The target is a bacterial YkgJ family cysteine cluster protein.

Target sequence: MKELKSTDIFECTMCGKCCQGYGGTYVTETDIQAIAEFIGKSPETVRAEYCQLSGGKPVLAQGEDGKCVFFTNKCSIHPVKPKMCRKWPFLEAVIKDEKNWERMASCCPGCKTDVPIEHVKAVIQALLNGEIKDEG

Starting minibinder sequence: NSMTLDELMKYYKDHPGEMRELIGDAHDVKNEKSRRELERKLIKKYNMSEKEARKTVEFFTDMAREILGDN

Computed backbone of the complex, before any changes:
Amino acid sequence: MKELKSTDIFECTMCGKCCQGYGGTYVTETDIQAIAEFIGKSPETVRAEYCQLSGGKPVLAQGEDGKCVFFTNKCSIHPVKPKMCRKWPFLEAVIKDEKNWERMASCCPGCKTDVPIEHVKAVIQALLNGEIKDEG
Amino acid sequence: NSMTLDELMKYYKDHPGEMRELIGDAHDVKNEKSRRELERKLIKKYNMSEKEARKTVEFFTDMAREILGDN
């Protein structure tokens, strides 16, 4: 009996593409608090120095290279990455329509396409059910 | 030739900011009126058919709720 692991279907390649471009990474209040604790700063400081607004929603700020302020050659806050980063690509949408896995893989190199779709769906279901944890 | 959801996702590989903007717009969808407004925006911006725009909004609203939470 195989043990299901999130890394069977996804490993972040640290390519930085999801960290680029105007708009930034959306963060929740919970994300801001977790980042603040991890980097040893207050939530107010995180909001003021590491966040900006996009369409009225808080996002992580961009550095001079146009990438997320926490990304240089890797994400310095990976253990507390925002919900947007943690949830991707383990979406219920893949269970609803398995074509969505290929769609997400077309824009994210971390999505493994050499894995049977049945295994992809089983891993995502286990993550959604809380039976396993994201390790990637 | 209109853009499909599949083609849009490939386009987003090199335009991640536009994808994040759509995620945010989709998160703001509250009712049929706002959903149709977003569909029309996609049709105009990406030259999508009505069918493909509907698929795109459905995909992105589901994703936005999972990623950002319910409004």
């Amino acid at each position: 009996m195989k043990e299901l692991k999130s890394t069977d279907i996804f490993e972040c390649t640290m390519c930085g593409k999801c960290c680029q471009g105007y708009g930034g990474t959306y963060v929740t209040e919970t994300d801001i608090q977790a980042i603040a604790e991890f980097i040893g700063k207050s939530p107010e400081t995180v909001r003021a120095e590491y966040c900006q607004l996009s369409g009225g929603k808080p996002v992580l700020a961009q550095g001079e290279d146009g990438k997320c302020v926490f990304f240089t050659n890797k994400c310095s806050i990976h253990p507390v990455k925002p919900k947007m980063c943690r949830k991707w690509p383990f979406l219920e949408a893949v269970i609803k329509d398995e074509k969505n896995w290929e769609r997400m893989a077309s824009c994210c190199p971390g999505c493994k396409t050499d894995v049977p779709i049945e295994h992809v769906k089983a891993v995502i279901q286990a993550l959604l059910n809380g039976e396993i944890k994201d390790e990637g | 030739n209109s853009m499909t959801l599949d083609e849009l996702m490939k386009y987003y590989k090199d335009h991640p900011g536009e994808m994040r903007e759509l995620i945010g717009d989709a998160h703001d969808v509250k009712n049929e009126k706002s959903r149709r407004e977003l569909e029309r925006k996609l049709i105009k911006k990406y030259n999508m058919s009505e069918k493909e725009a509907r698929k795109t909004v459905e995909f992105f609203t589901d994703m936005a709720r999972e990623i950002l939470g319910d409004n």

All structures and binding effects described here are computed rather than measured.

The binder's E21A variant is predicted to bind about as well as the starting design. In helix 2, E21 only grazes target Y26, and alanine only grazes target Y22 and Y26, so there seems little to lose by trimming the side chain. The starting design remains the parent, meaning the best design so far, on which the next variant is built.

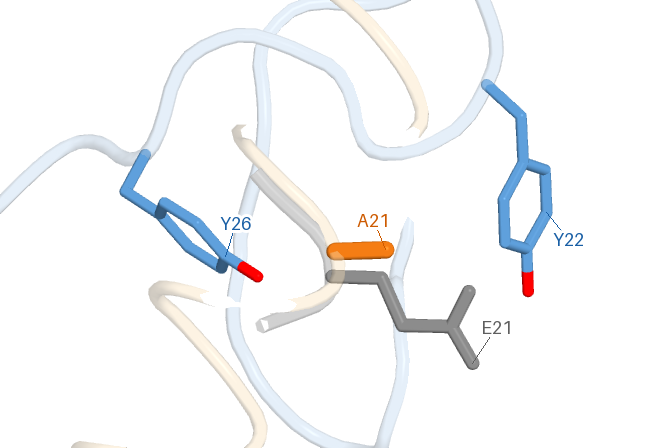
E21A beside target Y22 and Y26, with the old side chain in gray, the new one in orange and target residues in blue. Dashes in these pictures mark polar contacts in a single prediction; only those that persist from model to model count as bonds in the text.

Incorporating E7D+D25E+S34E is expected to leave affinity essentially unchanged. These positions lie in helices 1, 2 and 3, respectively, and none keeps in contact with the target before or after mutation. The parent stays.

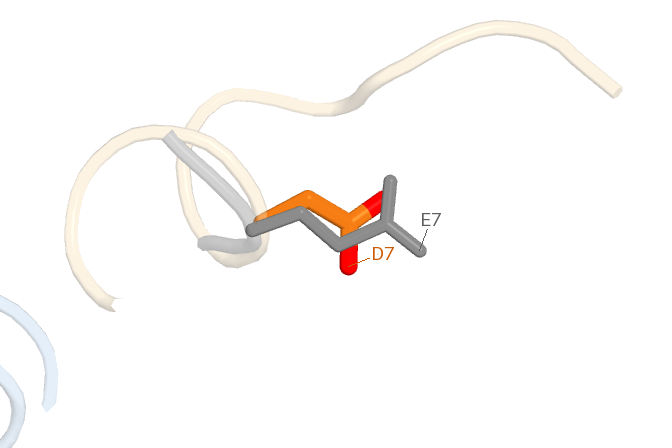
E7D, with no target residue near enough to draw.

K13H probably makes no difference to predicted affinity. In helix 1, K13 rests against target C107, and histidine keeps that contact while also reaching target K17. The added contact brings no evident benefit, and the mutation is dropped.

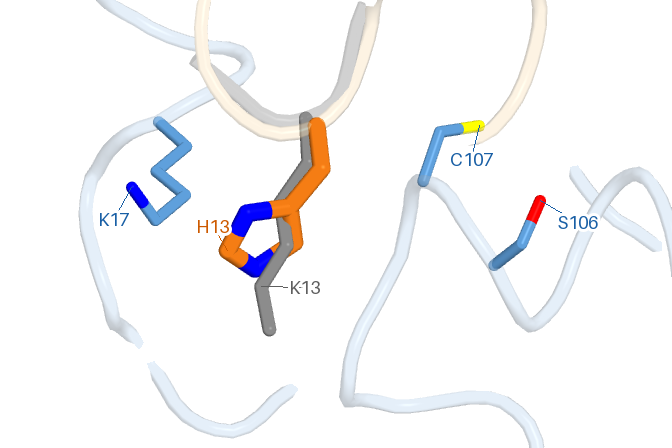
K13H with target K17, S106 and C107.

The computed affinity of G24S+M63D comes out far behind the parent's. In the parent, binder G24 in helix 2 skims target Y26 and K57, while M63 in helix 4 lies against target W88 and L91. The variant cannot be placed reliably on the target, so its contacts are unknown. Pressing a charged aspartate against hydrophobic side chains is a plausible cause, although the effect of the serine cannot be separated out.

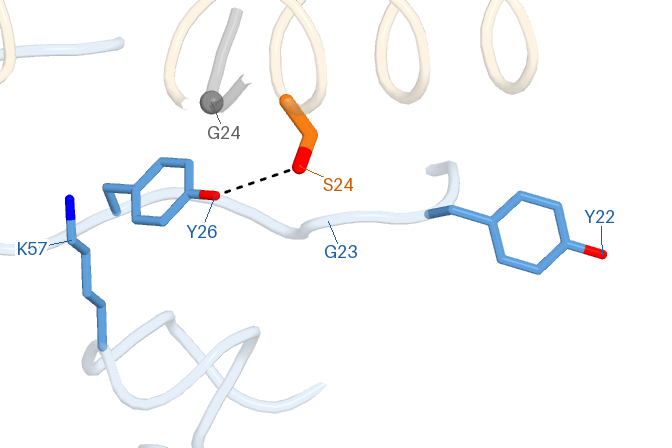
G24S with target Y22, G23, Y26 and K57.

The D6G+F59Y+D62R variant is predicted to bind far worse. In the parent, D6 in helix 1 forms a salt bridge with target R103. In helix 4, F59 sits against target A93 and N100, and D62 pairs with target K96. No dependable binding arrangement emerges for the variant. Glycine removes a charge and may loosen the helix, tyrosine adds a hydroxyl that needs room, and arginine could repel target K96. Any of these might contribute, and none is kept.

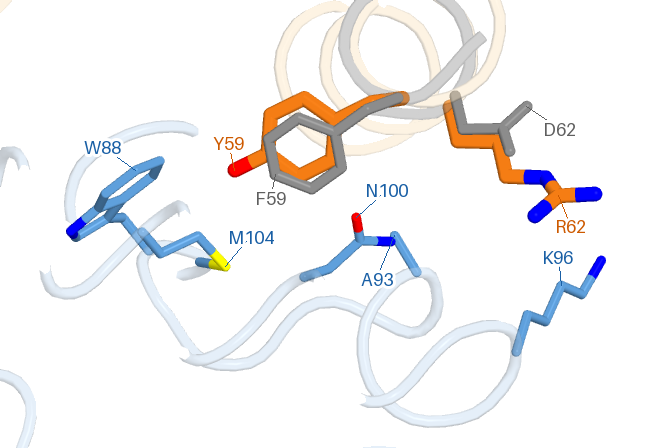
F59Y and D62R with target W88, A93, K96, N100 and M104.

Incorporating M9L+K13W is expected to reduce affinity. In helix 1, leucine gives up the contact that M9 makes with target R103. The tryptophan spreads over target K17, W88, C107 and C108 and hydrogen-bonds to the C107 backbone. Elsewhere, binder I23 and E66 gain contacts, but binder L5, P16 and M19 lose touch with target R103, K17 and W88, respectively. The large ring may be displacing its neighbors, though the loss of methionine could also matter. The parent is unchanged.

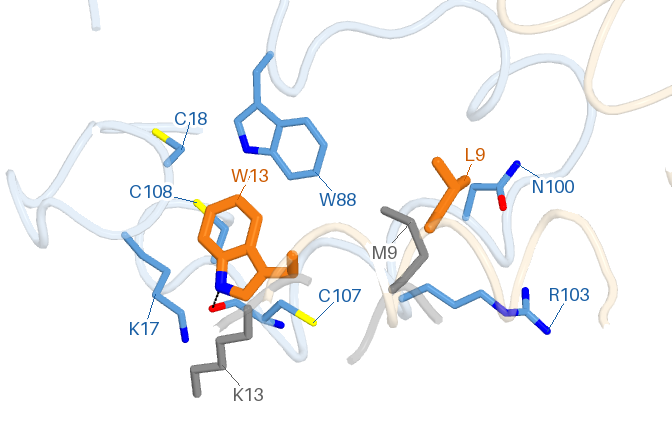
M9L+K13W with target K17, W88, R103, C107 and C108.

R20M looks neutral for predicted affinity. From helix 2, R20 hydrogen-bonds to the backbone of target C18, Q20, G21 and G24. Methionine keeps only the packing against target M84, while the backbone of binder K13 gains a hydrogen bond to target K17. The contacts do not readily explain why losing the polar network costs so little. Arginine stays.

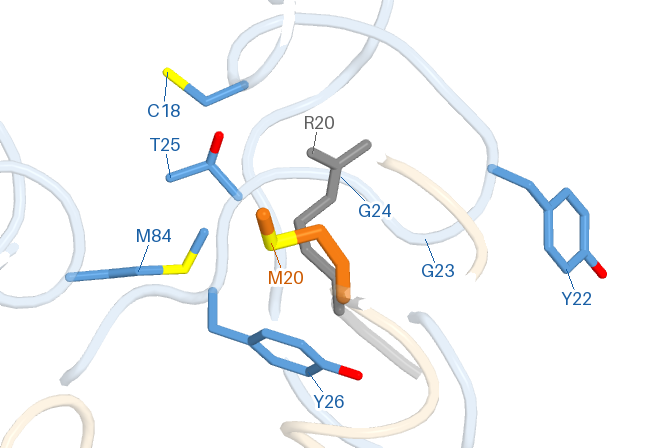
R20M with target C18, Y22, G24, Y26 and M84.

The modelled affinity of G24R comes out ahead of the parent's. Where the binder's glycine only skims target Y26 and K57, arginine reaches out to hydrogen-bond with target Y26 and S54. Other contacts shift too: binder F59 gains target M104, while binder R20 gives up some hydrogen bonds and H27 loses its bond to target K57. A long side chain seems to use space that glycine leaves empty, and it may also steady helix 2. G24R becomes the parent.

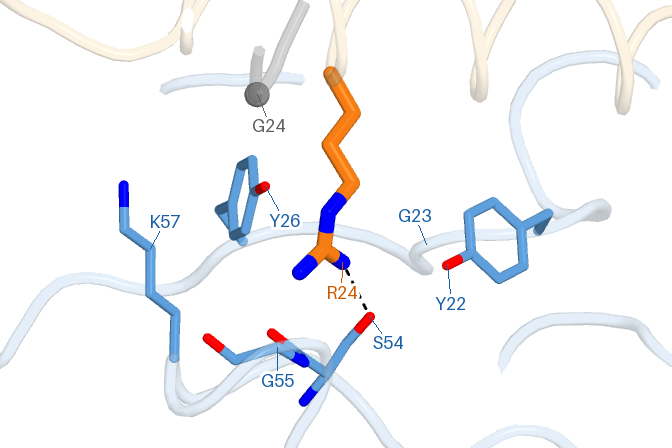
G24R with target Y22, G23, Y26, S54 and K57.

The F59M variant is predicted to bind about as well as this parent. The binder's phenylalanine lies against target N100 and M104, whereas methionine meets target N100 and R103. A flexible hydrophobic side chain can apparently stand in for the ring at this helix 4 position, but F59 is retained.

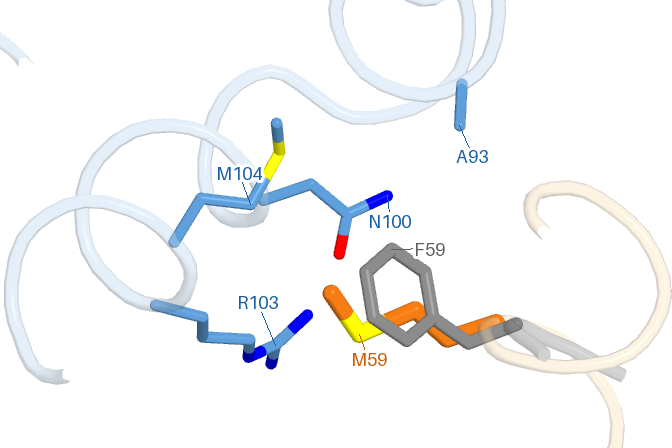
F59M with target A93, N100, R103 and M104.

Incorporating E66Q is expected to boost affinity. In helix 4, E66 forms a salt bridge with target K87, lies along target L91 and E92, and hydrogen-bonds to the backbone of target E92 and A93. Glutamine loses the salt bridge and the A93 bond but keeps the L91 and E92 contacts, and binder F59 regains target A93. Removing a negative charge near target E92 might help in this setting, though the contacts alone do not explain the gain. E66Q is carried forward.

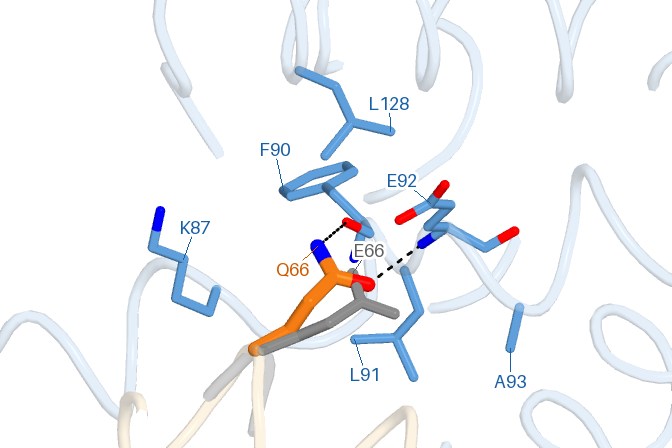
E66Q with target K87, F90, L91, E92 and A93.

S2P+S34E+I67M brings a predicted gain in affinity. Binder positions 2, in a loop, and 34, in helix 3, have no lasting contact with the target in either form. In helix 4, I67 touches target M84 and W88, and methionine extends that packing to target K87. Binder R24 also gains a bond to the backbone of target S54. The longer, more flexible methionine is a tempting explanation, but no variant isolates it. All three mutations enter the parent.

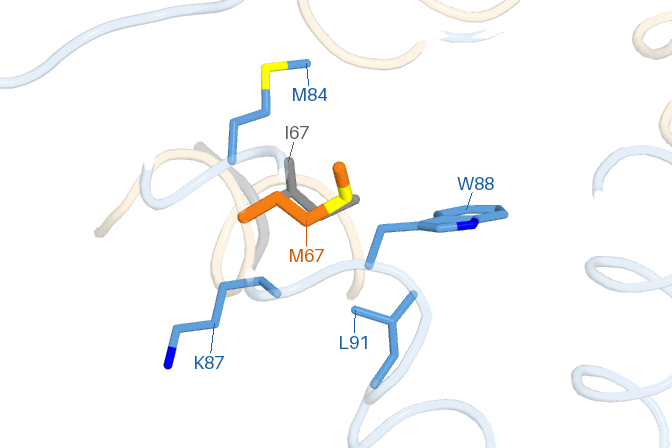
I67M with target M84, K87, W88 and L91.

The computed affinity of D62G comes out even with the parent's. Glycine abolishes the salt bridge from helix 4 to target K96 and offers no contact in its place. That pairing appears dispensable, perhaps because water competes well for charged groups. The parent keeps D62.

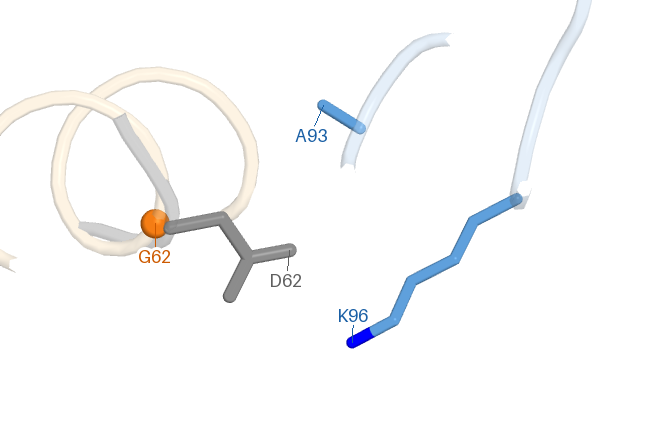
D62G with target A93 and K96.

The L68F variant is predicted to bind far worse. At this helix 4 position, leucine and phenylalanine both rest against target Y26 and M84, so the contacts do not account for the drop. The larger, rigid ring may fit poorly in a space that suits leucine, which is retained.

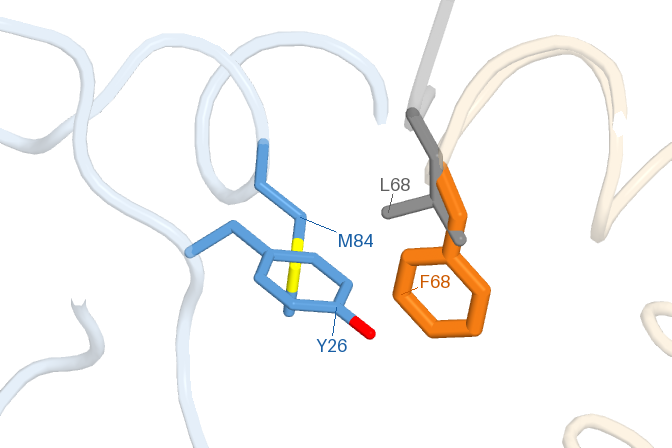
L68F with target Y26 and M84.

Incorporating E21V+D62Q+M67G is expected to reduce affinity sharply. In the parent, E21 now leans on target Y22, D62 pairs with target K96, and M67 covers target M84, K87 and W88. The modelled complex of the variant is too uncertain to read. Since D62G is tolerated, losing that salt bridge is an unlikely sole cause. Glycine at binder position 67 would remove hydrophobic packing and could weaken helix 4, though E21V may contribute. The parent stands.

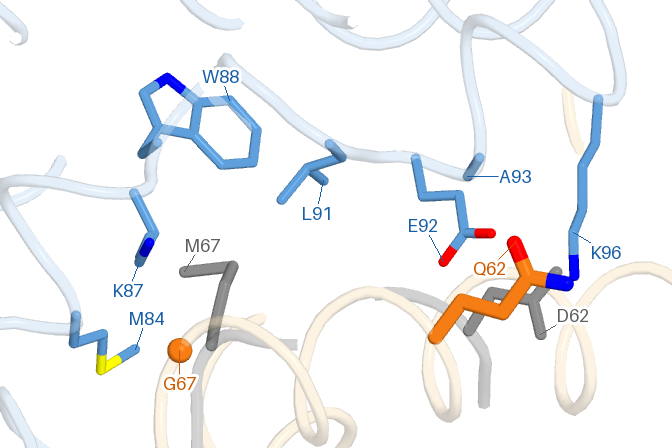
M67G and D62Q with target M84, K87, W88, L91 and K96.

R24Y+Q66E registers as a gain in predicted affinity. Tyrosine trades the arginine's hydrogen bonds to target Y26 and S54 for broader packing across target Y22, G23, Y26 and M84, plus a hydrogen bond to the backbone of target G24. Binder R20 adds contacts with target G21 and Y22, while binder D14 and P16 lose theirs with target K17 and Q20. The returning glutamate restores the salt bridge to target K87 and the bond to the backbone of target A93.

An aromatic ring plausibly suits this target loop, where glycines leave the backbone accessible between tyrosines. The earlier benefit of E66Q also points toward the tyrosine as the source of the gain, but glutamate may behave differently now that M67 sits next to it. Both mutations are carried forward.

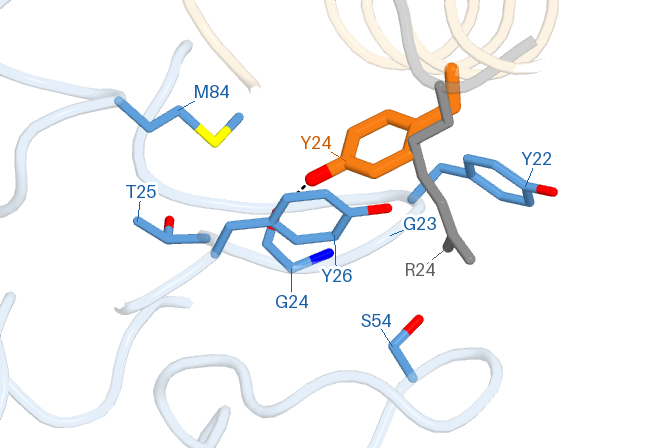
R24Y with target Y22, G23, G24, Y26, S54 and M84.

The modelled affinity of E21D comes out behind the parent's. Aspartate has the same charge as glutamate but is one carbon shorter, and it only brushes target Y22. Binder R20 and Y24 also lose their contacts with that tyrosine, although binder D14 regains its salt bridge to target K17. The reach of E21 may help hold this cluster together once binder Y24 is present, which would fit the neutral result for alanine in the starting design. E21 stays.

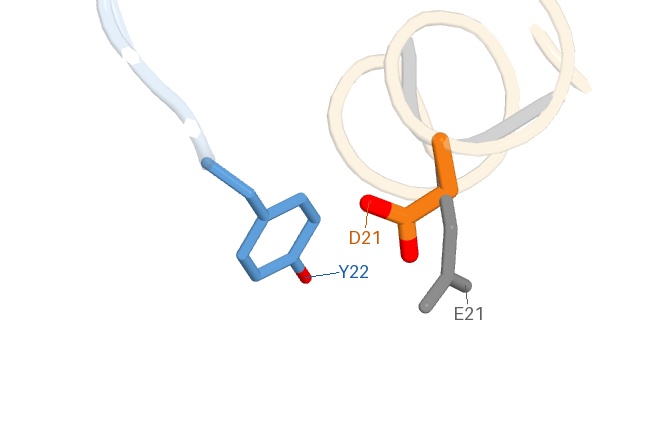
E21D with target Y22.

The best design overall is therefore the R24Y+Q66E variant. It differs from the starting design by S2P+G24Y+S34E+I67M and is predicted to bind far better, with a confidently modelled interface.

Final sequence: NPMTLDELMKYYKDHPGEMRELIYDAHDVKNEKERRELERKLIKKYNMSEKEARKTVEFFTDMAREMLGDN

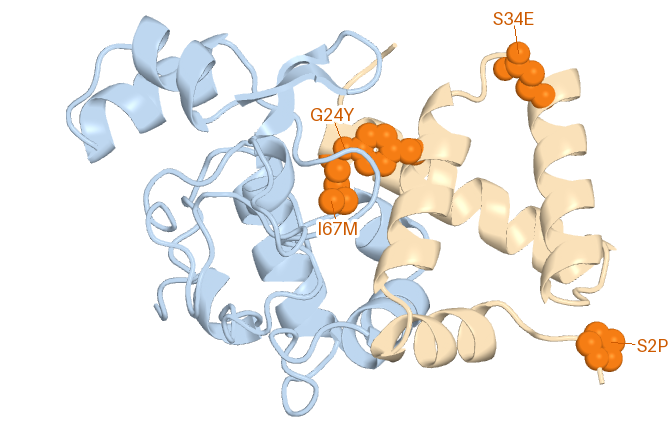
The whole final complex, with the target in pale blue, the binder in pale orange and the side chains that differ from the start as orange spheres.

For this target, the predictions favor a binder that engages the glycine-rich loop with helix 2 and the patch around target M84, W88 and L91 with helix 4. On helix 2, position 24 does best with a large side chain that can both pack and hydrogen-bond: arginine improves on glycine, and tyrosine appears in the best design. Nearby, binder E21 supplies the length to reach target Y22, and binder R20 bonds to the loop backbone, though methionine can replace it in the starting design.

On helix 4, the favored design places flexible or aliphatic hydrophobic side chains at M63, M67 and L68. Position 66 takes glutamate or glutamine, either of which bonds to the backbone of target E92, and position 59 accepts phenylalanine or methionine. The salt bridge from binder D62 appears optional. Helix 1 adds support through L5, D6 and M9, which gather around target R103.

The predictions argue against phenylalanine at binder position 68 and, with binder Y24 present, aspartate at 21. With less certainty, because these mutations come only in combinations, they also disfavor a negative charge at 63, glycine at 6 or 67, a positive charge facing target K96, and tryptophan at 13 paired with leucine at 9.